Client: A phenylalanine sits on a strand of my target, general secretion pathway protein GspB from Dokdonella sp., and my nanobody meets both its ring and its backbone.

The target is AGAAPAAATAGAAAAPAAAAESNLKLMWELPLATRRSLPELKLSMHVFATQPDQRFVIINGERRAEGDEFEGLKLIEIRSDGVVLEYEGARFLYPRGGR

The starting nanobody is QVQLVESGGGLVQAGGSLRLSCAASGLTSDNYAVAWFRRAPGKEREFVAAILLFFGQTYYADSVKGRFTISRDHAKNTVSLQMNSLRPEDTAVYYCAATEPGSYMMVGDEEDYDYWGQGTRVTVSA

Computed backbone of the complex, before any changes:
């Protein structure tokens, strides 16, 4: 059972997984019915930090963190390039700068 | 214009304590982040600690958690770094930095900080 270590991937899982964000949709790529029901989102602050539990955003005037739910959305992840949200089962990236 | 002046550096024995201060002037609001960075000889400058003035939220590098405390004295317009249980590897020039974040900020990224002090030297002897 001396198989090569599974690449001792202590740090690699975060970086390679981040590269997979290319399969996330942007807001305009969501189905039209979904986009029409989506509440208005105003991202006014985006604080990124190495530790996930210290990240936060201000969306619609409220401080929000990973795992928060609001207005039918779930905040999945705060990334340096945007905020991953889930709405009606669809995940999308709300990019830095709000487009 | 924001100006930052560090003080409190010096020579201290390992296990000792030192308190750095950053006098910040010209802040136009509480919407600033203030951070400490350090540069050891032959190494890249690295993040130490930060405080978001409006929110009061603090951030620490893993290497200093539990030993260093960043705090703000609102009345004196200063940000302090209390450094306890000092180790020789804490030897560095310590810099105060500040920025007024726009819509985005990476707390530990020196490129996000617009204003810098001249630095204060801390030497921790064995």
């Amino acid at each position: 059972a001396g198989a090569a270590p599974a690449a001792a991937t202590a740090g690699a899982a975060a970086a390679p997984a981040a590269a997979a964000e290319s399969n996330l949709k942007l807001m305009w790529e969501l189905p039209l019915a979904t986009r029409r029901s989506l509440p208005e989102l105003k991202l006014s602050m985006h604080v990124f930090a190495t530790q996930p539990d210290q990240r936060f955003v201000i969306i619609n005037g409220e401080r929000r963190a990973e795992g928060d739910e609001f207005e039918g959305l779930k905040l999945i992840e705060i990334r340096s390039d945007g905020v991953v949200l889930e709405y009606e089962g669809a995940r999308f990236l709300y990019p830095r700068g709000g487009r | 214009q924001v100006q930052l002046v560090e003080s409190g550096g010096g020579l201290v024995q390992a296990g000792g304590s030192l308190r750095l201060s950053c006098a910040a002037s010209g802040l136009t609001s509480d919407n600033y982040a203030v951070a400490w960075f350090r540069r050891a000889p032959g190494k890249e400058r690295e993040f130490v600690a930060a405080i978001l003035l409006f929110f009061g939220q603090t951030y620490y590098a893993d290497s200093v958690k539990g030993r260093f405390t960043i705090s703000r004295d609102h009345a004196k317009n200063t940000v302090s770094l209390q450094m306890n249980s000092l180790r020789p590897e804490d030897t560095a020039v310590y810099y105060c930095a500040a920025t007024e974040p726009g819509s985005y900020m990476m707390v530990g990224d020196e490129e996000d900080y617009d204003y810098w002090g001249q630095g204060t030297r801390v030497t921790v002897s064995a």

Consultant: That is target F48, numbering sequentially along each chain, the nanobody included. The binder's CDR3 pairs with that strand, while CDR2 lies around target F56. Every structure and outcome here is computed, with nothing measured.

Client: Take binder mutations F55H and Y104R. F55 rests on target M45, F56 and I58; Y104 lies against target H46, F48, S80 and R96, hydrogen-bonding to the last.

Consultant: Predicted affinity falls sharply, and no reliable pose emerges. Both sites may prefer greasier rings, and arginine could repel target R96.

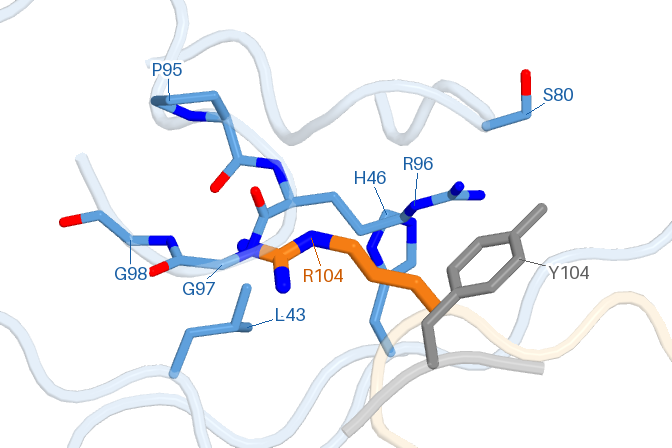
Y104R overlaid on the parent's pose near target H46 and R96, with the old side chain gray, the new orange and target residues blue. In every panel, a dashed line is a polar contact in that particular model; some don't hold up in repeat predictions, and the text doesn't count them.

Client: What about L52A and V107A? L52 touches target V47 and F56; V107 pairs backbones with target F48.

Consultant: This candidate ranks far worse and cannot be placed confidently. Alanine can still form backbone bonds, so lost bulk is the likelier cause.

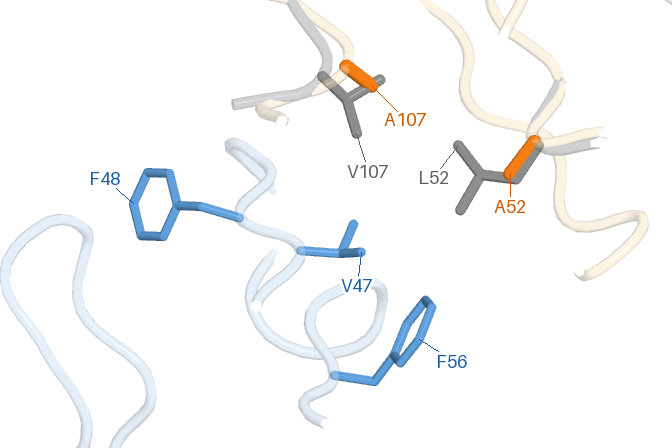
L52A and V107A overlaid on the parent's pose, beside target V47, F48 and F56.

Client: And Y104Q with M106I, where both old side chains touch target F48?

Consultant: Computed binding goes down. The pose is uncertain, so contacts cannot explain why.

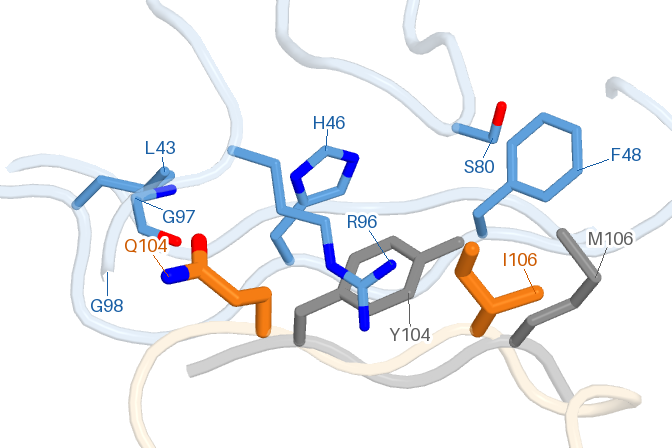
Y104Q and M106I near target H46, F48 and R96.

Client: Suppose M106I comes with V107N, changing the neighbors that meet target F48.

Consultant: That is expected to be a weaker binder, again without a dependable pose. Asparagine may suit a strand less well than valine, though isoleucine could share the blame.

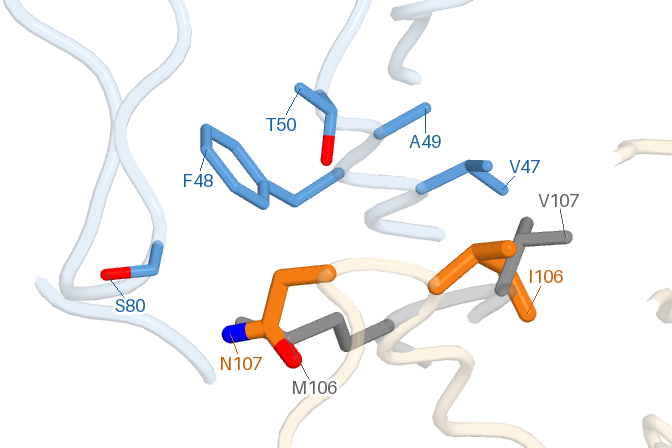
M106I and V107N near target V47, F48 and A49.

Client: Next are Q57D and Y104F. Q57 touches target F56 and hydrogen-bonds to target R63 and the Q54 backbone; Y104 bonds to target R96.

Consultant: Predicted affinity rises, making this the parent. D57 trades those contacts for a salt bridge with target R63, while F104 keeps the ring's packing without the hydrogen bond. The charge pair plausibly helps, but neither mutation is isolated.

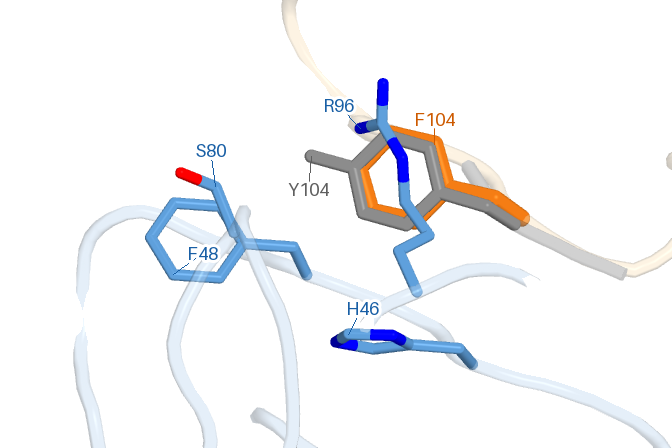
Y104F among target H46, F48, S80 and R96.

Client: How about T58Q and Y59S? T58's backbone bonds to target Q54; Y59 leans on target A49 and Q54 and bonds to the latter's backbone.

Consultant: They are expected to hurt badly. No trustworthy pose results, perhaps because serine cannot fill the ring's space.

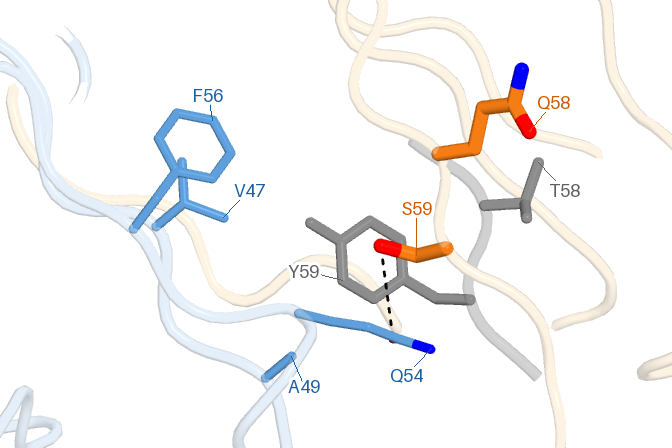
T58Q and Y59S near target A49 and Q54.

Client: Consider G102I, F104Q and M105F. G102 grazes target M45, F104 sits among target H46, F48, S80 and R96, and M105 pairs backbones with target H46 and F48.

Consultant: Computed binding goes down steeply. I102 only brushes target S44 and M45, and F105 keeps the pairing while touching target V47. Q104 contacts only target R96, so losing the ring looks costly.

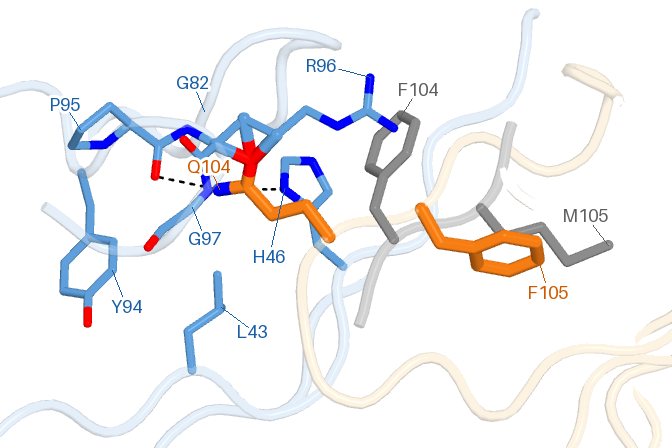
F104Q and M105F near target H46 and R96.

Client: What if M105F, on that paired strand, accompanies M106D? M106 rests on target F48.

Consultant: The candidate ranks better and becomes the parent. F105 retains the backbone bonds and D106 still meets target F48, so the contacts leave the gain unexplained.

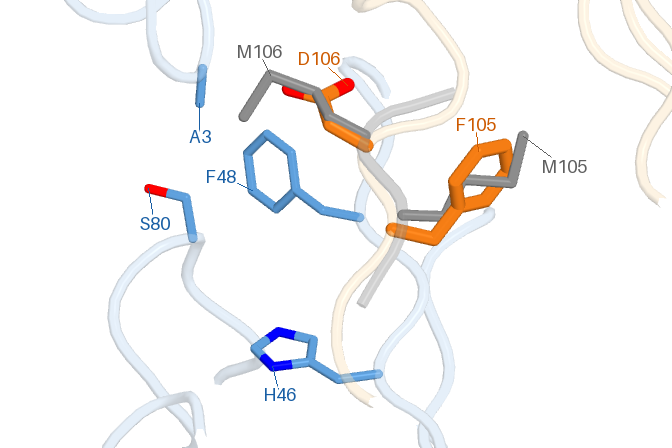
M105F and M106D near target H46, F48 and S80.

Client: Now F55E, Y59F and E111D. F55 covers target M45, F56, I58 and R63, Y59 holds target A49 and Q54, and E111 has no steady partner.

Consultant: Predicted affinity falls a long way. E55 merely skims target F56 and R63, F59 packs but loses the hydrogen bond, and D111 stays unengaged. A charge probably suits the hydrophobic patch poorly.

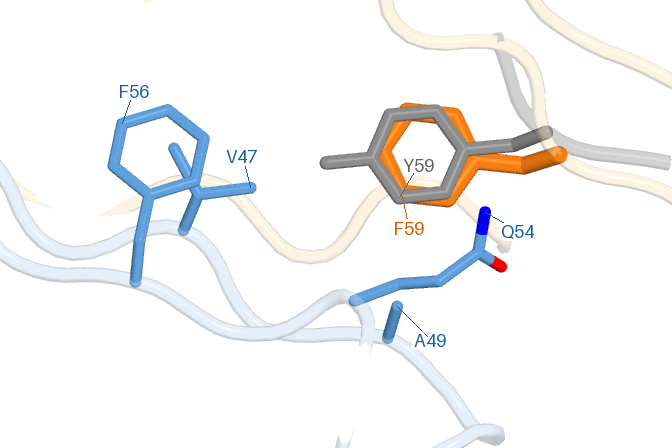
Y59F beside target A49 and Q54.

Client: And D57Y, Y59H and D109V? D57 pairs with target R63, Y59 meets target A49 and Q54, and D109 makes no lasting contact.

Consultant: This is expected to be a much weaker binder. With no convincing pose, I can only suspect the lost acid and the changed ring at 59.

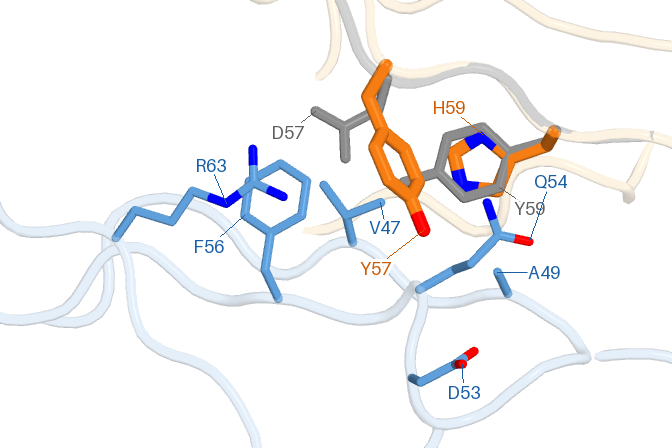
D57Y and Y59H overlaid on the parent's pose near target Q54 and R63.

Client: Take P101L, G102S and S103G. P101 lacks steady contact, G102 brushes target S44 and M45, and S103 pairs backbones with target H46.

Consultant: Computed binding goes up, and all three carry forward. L101 reaches target M45, S102 grazes target S44, and G103 pairs with both target S44 and H46. Glycine's flexibility may let the pairing extend while leucine adds hydrophobic contact.

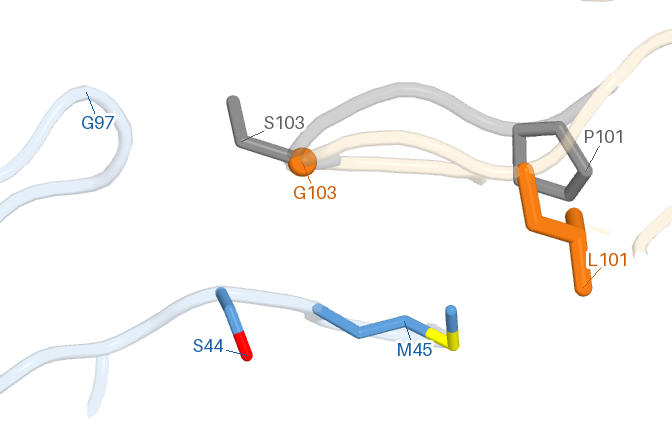
P101L and S103G near target S44 and M45.

Client: What of F55W, S102G and F104Y? F55 covers target M45, F56 and I58, S102 skims target S44, and F104 occupies the site beside target R96.

Consultant: Predicted affinity is about unchanged, so the parent stays. W55 exchanges target M45 for R63, G102 barely reaches the target, and Y104 packs as before, while D106 loses target F48. Both ring swaps seem tolerable.

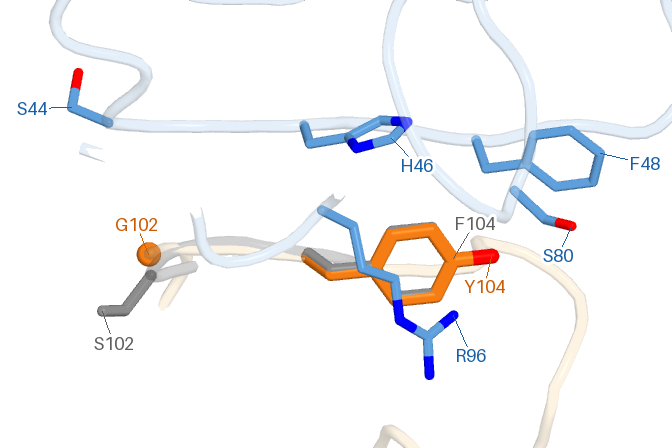
S102G and F104Y near target S44, H46 and R96.

Client: Then F55M, on that same patch, with V107N, where valine pairs backbones with target F48?

Consultant: Together they rank far worse. M55 keeps only target F56, and N107 scarcely touches target F48. G103 loses its bond to target S44 and D106 its packing, suggesting the paired strand loosens.

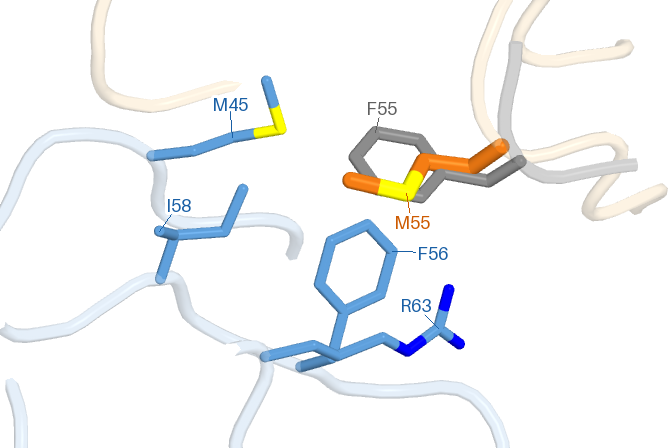
F55M near target M45, F56 and I58.

Client: How do F55Y, Y59T and F105L fare? F55 spans the hydrophobic patch, Y59 meets target A49 and Q54, and F105 pairs with target H46 and F48.

Consultant: Computed binding goes down heavily. L105 preserves the pairing, but Y55 touches only target F56, and T59 only target Q54. T58 loses its bond to target Q54, as does G103 to target S44. L52 gains target V47, and D62 and K65 bond to target Q51, apparently too little to offset the lost packing.

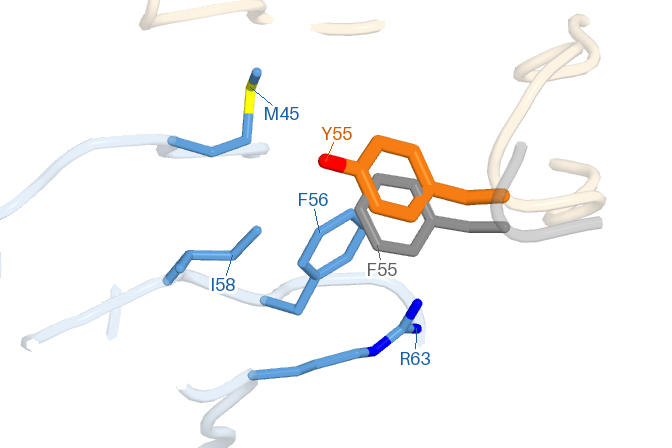
F55Y near target M45, F56, I58 and R63.

Client: And D57Y with G103H? D57 forms the salt bridge to target R63; G103 pairs with target S44 and H46.

Consultant: They are expected to hurt. Y57 lies against target F56 and R63 and hydrogen-bonds to the arginine. H103 keeps its bond to target H46 but only packs against S44. The added packing seemingly cannot replace the salt bridge and backbone bond.

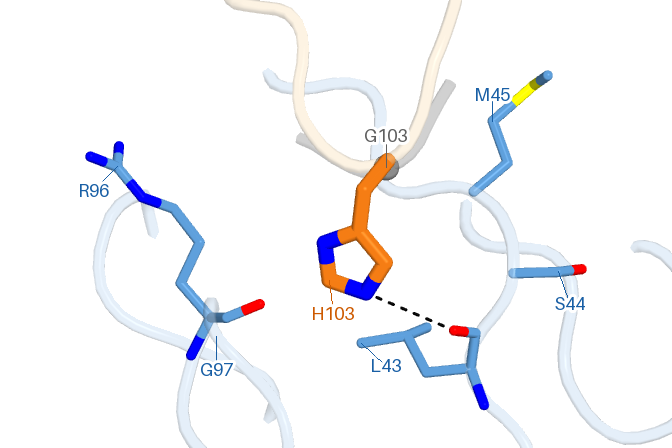
G103H near target S44 and M45.

Client: What about D57E and D106R, whose aspartates meet target R63 and F48 respectively?

Consultant: Predicted affinity falls. Both contacts survive, L52 gains target V47 and V107 gains target A49, so the contacts do not explain it. The longer acid or the reversed charge could be responsible.

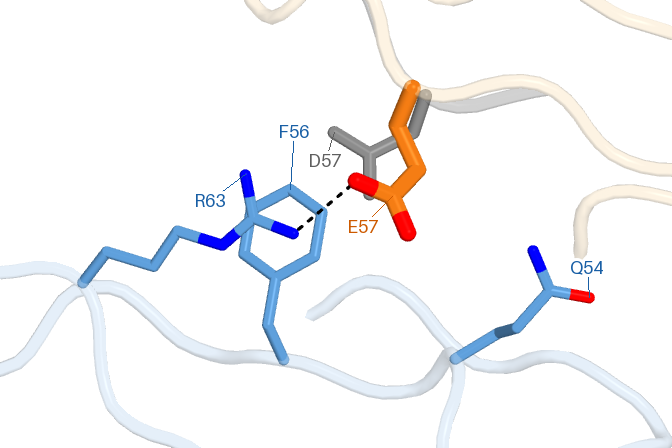
D57E near target Q54, F56 and R63.

Client: Which candidate comes out on top?

Consultant: The one carrying Q57D, P101L, G102S, S103G, Y104F, M105F and M106D. It ranks far better than the start, with a confidently predicted interface.

Its sequence is QVQLVESGGGLVQAGGSLRLSCAASGLTSDNYAVAWFRRAPGKEREFVAAILLFFGDTYYADSVKGRFTISRDHAKNTVSLQMNSLRPEDTAVYYCAATELSGFFDVGDEEDYDYWGQGTRVTVSA

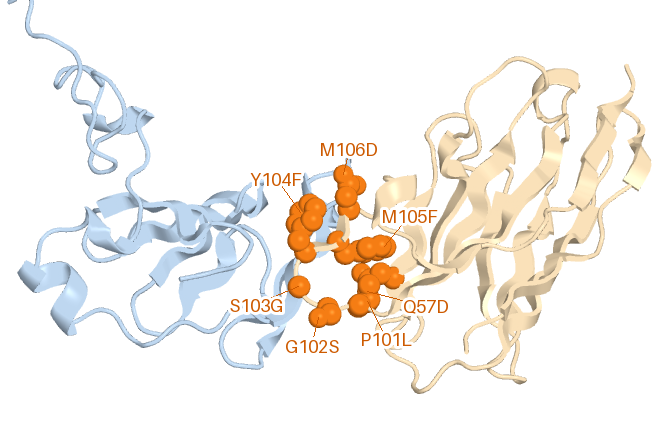
The final complex, with the target pale blue, the binder pale orange and side chains differing from the start as orange spheres.

Client: So what does this target want from a binder?

Consultant: The predictions favor a CDR3 that pairs backbones with target S44, H46 and F48 through binder G103, F105 and V107. Alongside, they favor leucine at 101, phenylalanine or tyrosine at 104, and aspartate at 106. In CDR2, they favor L52 and F55 on the hydrophobic patch, with tryptophan apparently tolerated at 55, plus D57 facing target R63 and Y59 against target A49 and Q54.

Avoid removing the rings at binder positions 55, 59 and 104, putting polar groups such as histidine, glutamate or tyrosine at 55, or replacing V107 with alanine or asparagine. Because every candidate combines mutations, each single-position preference remains an inference.